# A nanobody against CD209 antigen-like protein E

The target is CD209 antigen-like protein E from Notothenioidei, possibly a single domain of it: MFGSSCYFFSTQRRSWDDGRRDCEKRGADLVIIDSRQEQAFLTGFSPAAWVGMTDREREGTWVWVDGTPVNRQSLLWAPGQPDDSLGGEDCGDLRTMTQFLGLNDVNCIVRLQWICEKSLTEL

The starting binder is a nanobody of 123 residues: QVQLQESGGGLVQAGSSLRLACAATGSISGIRLYGWYRQAPGKQRGMVAIINSGGLIIYADSVKGRFTISRDNAKNTVYLQMNSLKPEDTATYYCHAAILSEEEGFIGPLQYWGQGTQVTVSS

Both chains are numbered sequentially, without an antibody numbering scheme. Nothing here rests on measurement; every structure and every effect is predicted.

The site has two adjoining parts. A target helix bearing R36, Q37, A40 and F41 runs into a loop at T43 and meets the binder's CDR1 and CDR2 loops. CDR3 reaches across target F41 and F2 to a set of strands that includes S5 to F9, C116 and K118. Each trial mutates the best design so far, called the template, and is judged against it.

## CDR2 and CDR1 on the helix

Trial 1 makes L56→K in CDR2, where the leucine rests against target A40, T43 and L101. Predicted binding by the variant falls far behind that of the template. No reliable pose emerges, so the lysine's contacts are unknown. A charged side chain is probably a poor match for this largely nonpolar patch.

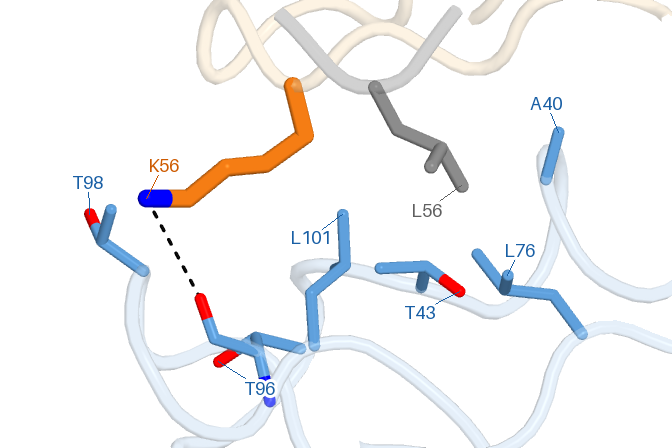
L56→K, with the old side chain in gray, the new one in orange and target residues, including A40, T43 and L101, in blue. Dashes in these pictures mark polar contacts in a single prediction; the text counts only contacts that most of the models share.

Trial 2 changes the same leucine, L56→T. Carrying threonine, the binder is expected to bind far worse than the template. Again it cannot be placed with confidence. Threonine is uncharged but shorter and more polar, which suggests that leucine's reach and hydrophobic surface matter here.

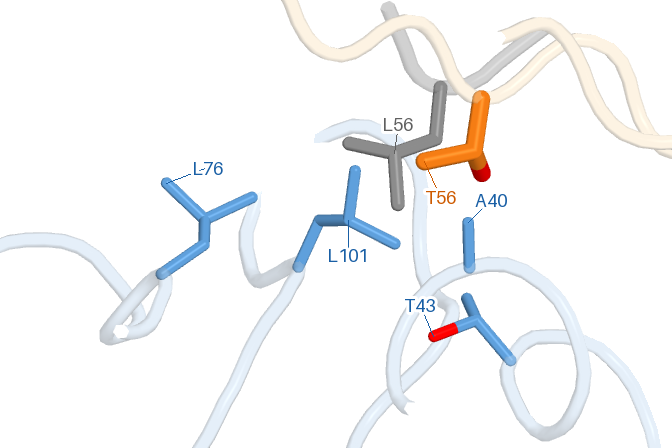
L56→T beside target A40, T43, L76 and L101.

Trial 3 makes L33→W in CDR1, replacing a leucine that lies on target A40 and F41. Engineered into the template, the mutation greatly loosens modelled binding. The pose is uncertain, but an indole ring may be too bulky to fit so close to the helix.

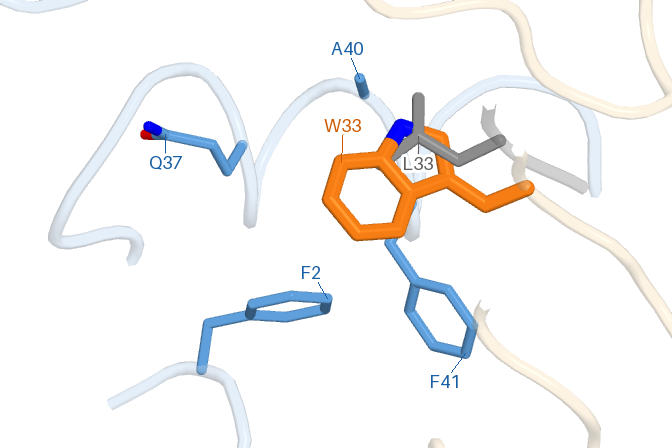
L33→W with target F2, Q37, A40 and F41.

## CDR3 beside target F2

Trial 4 makes Q111→D, at a glutamine that leans on target F2. Compared with the template, the mutation is predicted to reduce affinity. The aspartate only grazes target F2 and G3, although binder M47 gains contact with target Q37. A shorter, charged side chain probably covers the aromatic ring less well.

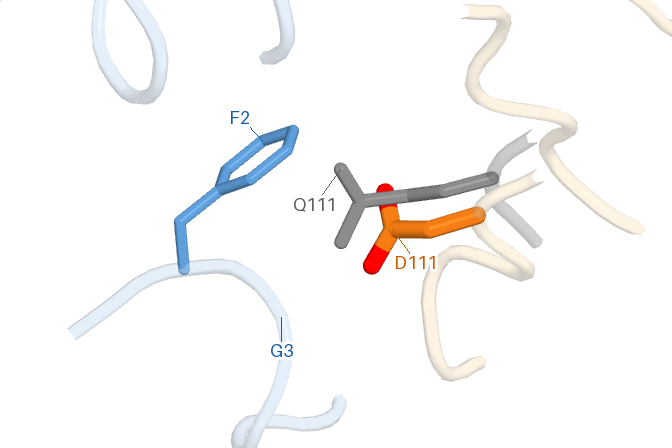
Q111→D near target F2 and G3.

Trial 5 makes A98→P, where the alanine touches target F2 and F41. Introducing proline lowers computed binding sharply. Proline keeps both contacts, but binder R32 loses its packing on target F41 and its hydrogen bonds to the backbone of F41 and T43. The constrained proline backbone may disturb the way neighbouring CDR1 sits.

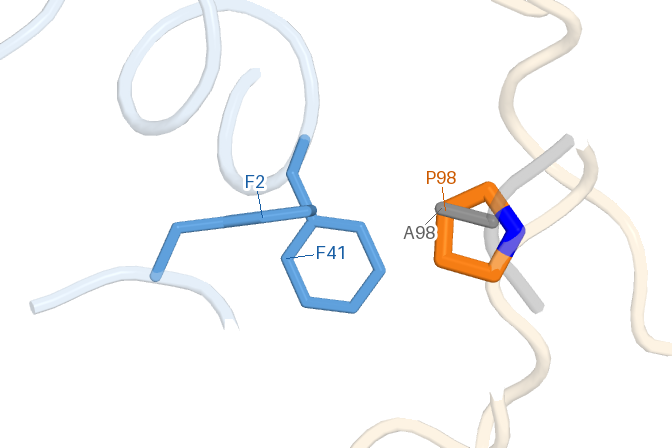
A98→P against target F2 and F41.

## The strands and the end of the helix

Trial 6 combines R32→E with F106→L. The arginine, in CDR1, lies on target F41 and hydrogen-bonds to the backbone of F41, L42 and T43. The phenylalanine, in CDR3, sits in a pocket formed by target C6, Y7, F8, R26, A28, C116 and K118. Predicted binding by the double variant trails far behind the template's. No dependable pose is found. Glutamate cannot donate arginine's hydrogen bonds and leucine offers the pocket less surface, so either or both could be responsible.

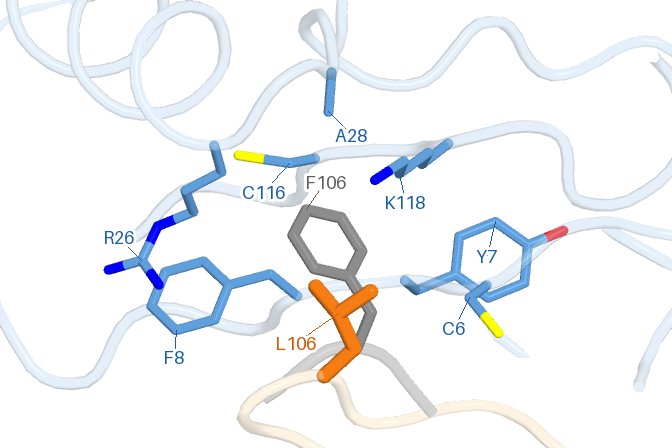
F106→L among target C6, Y7, F8, R26, A28, C116 and K118.

Trial 7 makes G108→L in CDR3, at a glycine that just brushes target S5 and C6. With leucine here, the binder is predicted to bind better than the template, and the variant takes its place. L108 packs against target C6 and L120, while binder I107 gains contact with target F41. The added side chain appears to cover nonpolar surface that glycine leaves unused.

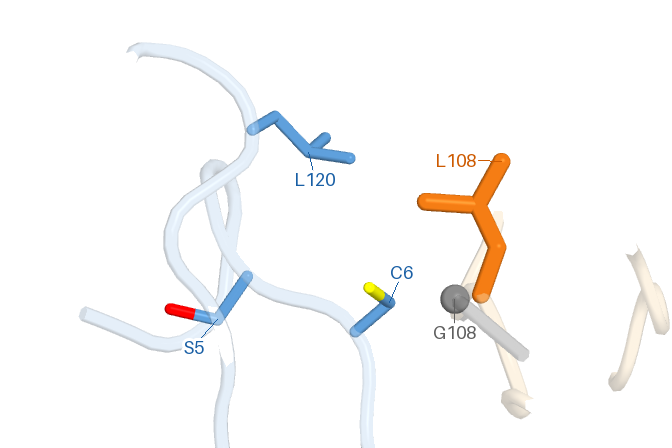
G108→L with target S5, C6 and L120.

Trial 8 pairs R32→N with L56→N. In this template, R32 hydrogen-bonds to the backbone of target F41 and T43 and lies against F41 and F45, while L56 meets target A40, T43 and L101. Built into the template, the pair loosens predicted binding. N32 keeps only the F41 packing, N56 loses A40, and binder A98 and I107 both lose F41. New helix contacts from binder Y37, I50 and I58 apparently fail to compensate. The cost cannot be assigned to either mutation alone.

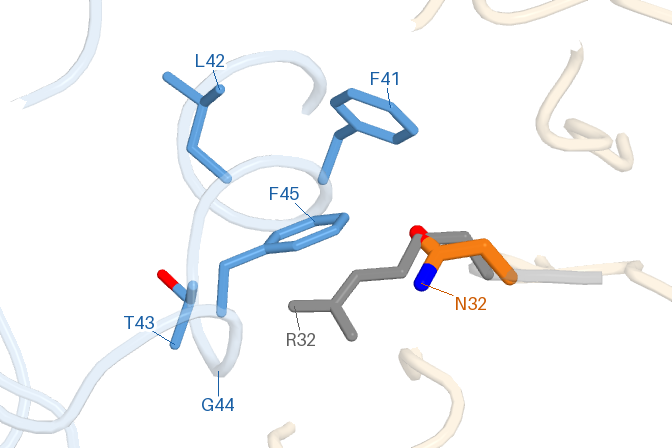
R32→N beside target residues F41 to F45.

Trial 9 makes F106→W, at the ring surrounded by target C6, Y7, F8, R26, A28 and K118. Relative to the template, the mutation is predicted to enhance affinity, and it is carried forward with L108. Tryptophan keeps those contacts and also reaches target C116. Elsewhere, the backbone of binder Y59 gains a hydrogen bond to target R36, and binder I107 settles on target Y7. The larger ring probably fills the pocket more completely.

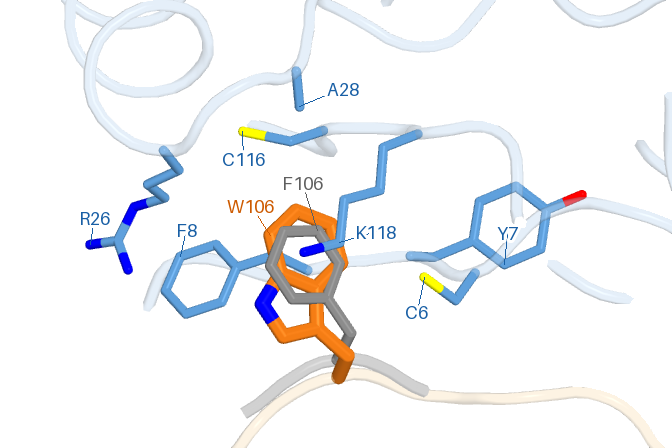
F106→W among target C6, Y7, F8, R26, A28, C116 and K118.

## CDR2 along target R36 to T43

Trial 10 makes I58→D, where the isoleucine lies against target R36. Introducing aspartate leaves predicted binding about the same, and the template keeps I58. D58 touches target R36 and L76 and forms a salt bridge with R36, but binder D61 loses its own bridge to that arginine. One ion pair seems simply to replace another.

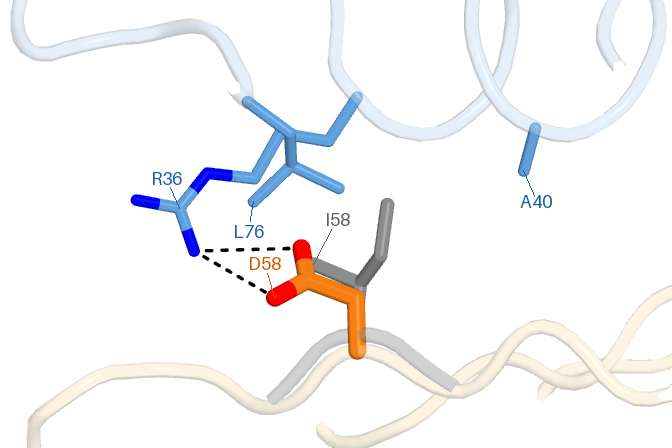
I58→D with target R36, A40 and L76.

Trial 11 makes N52→K, at an asparagine that hydrogen-bonds to the backbone of target A40 and T43. Modelled binding by the variant falls far short of the template's. Lysine retains those partners and adds the backbone of F41, so its own contacts do not explain the result. Its length or charge may unsettle the surroundings: among other shifts, binder L33 loses target A40, and binder Y37 trades its hydrogen bond to target Q37 for packing.

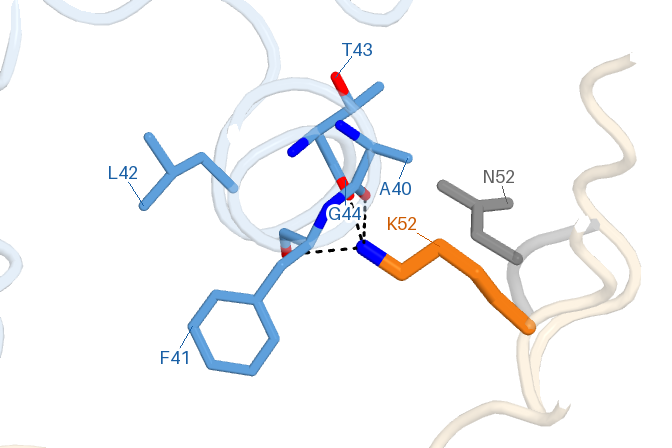
N52→K beside target residues A40 to G44.

## Around target F41 and the flanks of the site

Trial 12 combines I99→F with W106→E in CDR3. The isoleucine scarcely reaches target F41, and the tryptophan occupies the pocket by the strands. Carrying both mutations, the binder is expected to bind far worse than the template. F99 remains marginal, while E106 exchanges all the pocket packing for a salt bridge with target K118. Contacts with target R36 and Q37 are also lost. An emptied pocket is a plausible cause, though neither mutation is tested alone.

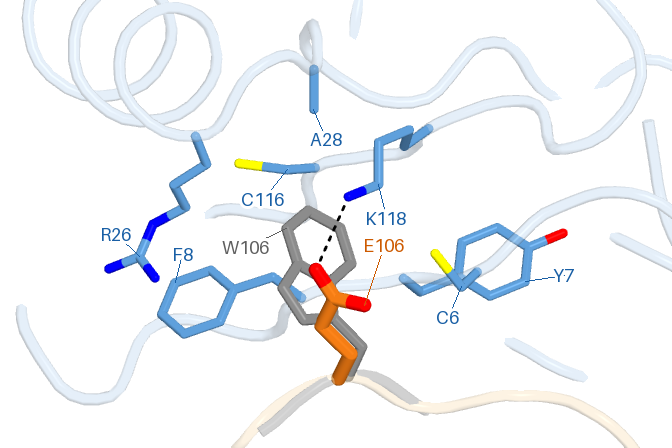
W106→E with target residues including F8, R26 and K118.

Trial 13 joins N52→R with P109→Y. The asparagine bonds to the backbone of target A40 and T43, and the proline, in CDR3, nestles against target F2, Y7 and F41. Engineered into the template, the mutations greatly loosen computed binding. R52 keeps only the T43 bond. Y109 gains a backbone hydrogen bond with target S5 but loses F2, and binder L56, I58 and Y59 lose helix contacts. Either larger side chain could be shifting the binder on the helix.

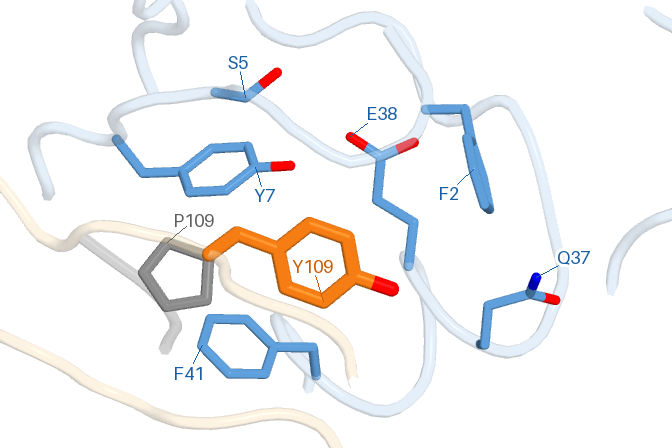
P109→Y with target residues including F2, S5, Y7 and F41.

Trial 14 combines R32→N with L100→A. The arginine bonds to the backbone of target F41 and T43 and lies on F41 and F45, while the leucine, in CDR3, touches F45. Compared with the template, the pair is predicted to enhance affinity, and both mutations are kept. N32 retains only its F41 contact, A100 meets both F41 and F45, and binder I50 moves from target Q37 to A40. With hydrogen bonds lost, the contacts do not readily explain the gain. Smaller side chains may let the loops settle around the two rings. R32→N also appears in the unfavourable pair of trial 8, so its own contribution is unresolved.

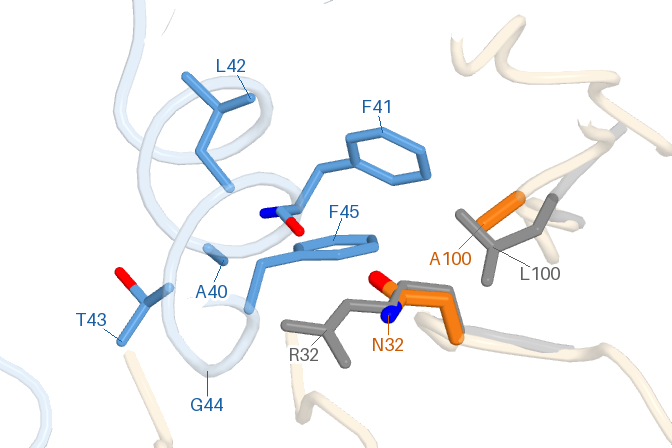
R32→N and L100→A beside target residues A40 to F45.

Trial 15 makes I58→V, shortening the side chain that lies on target R36. Introducing valine leaves expected binding essentially intact, and the template is unchanged. V58 touches target R36 and L76, and binder I50 regains target Q37. As with aspartate, the R36 contact survives, which suggests a tolerant position.

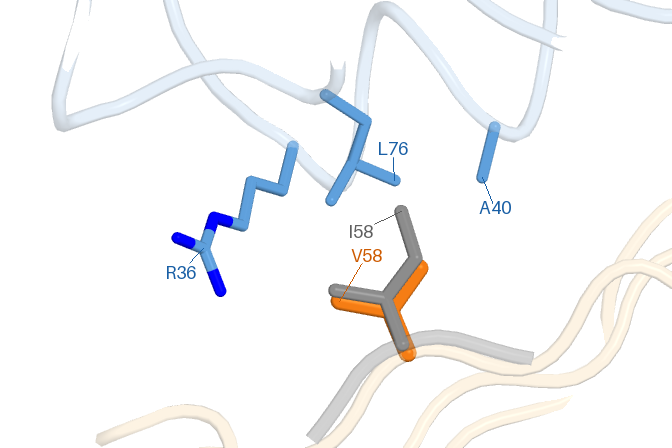
I58→V with target R36, A40 and L76.

## The assembled interface

The best design overall carries R32→N, L100→A, F106→W and G108→L, and is predicted to bind far better than the starting nanobody, in a confidently modelled pose.

Its sequence is: QVQLQESGGGLVQAGSSLRLACAATGSISGINLYGWYRQAPGKQRGMVAIINSGGLIIYADSVKGRFTISRDNAKNTVYLQMNSLKPEDTATYYCHAAIASEEEGWILPLQYWGQGTQVTVSS

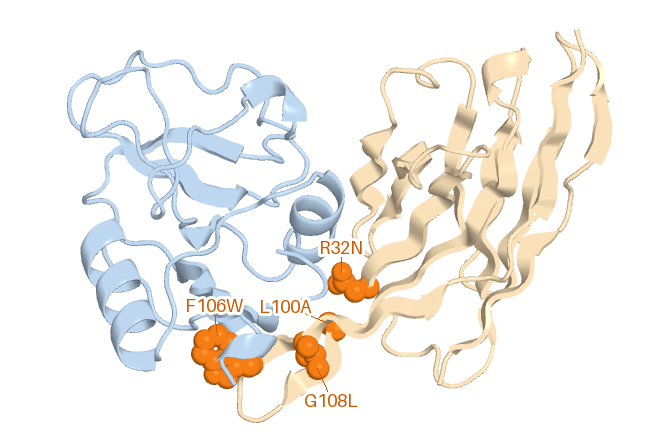
The final complex, with the target in pale blue, the binder in pale orange and the side chains that differ from the start as orange spheres.

On the strands, the predictions favour a large aromatic residue at binder position 106, with tryptophan ahead of phenylalanine, and a leucine at 108 reaching target L120. Between them, binder I107 pairs its backbone with target Y7.

On the helix, they favour compact side chains around target A40 and F41: leucine at binder positions 33 and 56, alanine at 98, and N32 with A100 as a pair. Binder N52 supplies hydrogen bonds to the target backbone, Y37 and H96 bond to target Q37, and P109 and Q111 cover target F2. Position 58 accepts isoleucine, valine or aspartate.

The predictions argue against charged or polar residues at 56, tryptophan at 33, proline at 98, aspartate at 111 and long basic side chains at 52. Both variants that give up the aromatic ring at 106 also fare poorly, each alongside another mutation. Overall, the models favour well-fitted nonpolar packing, and a new salt bridge or hydrogen bond is no assurance of better predicted binding.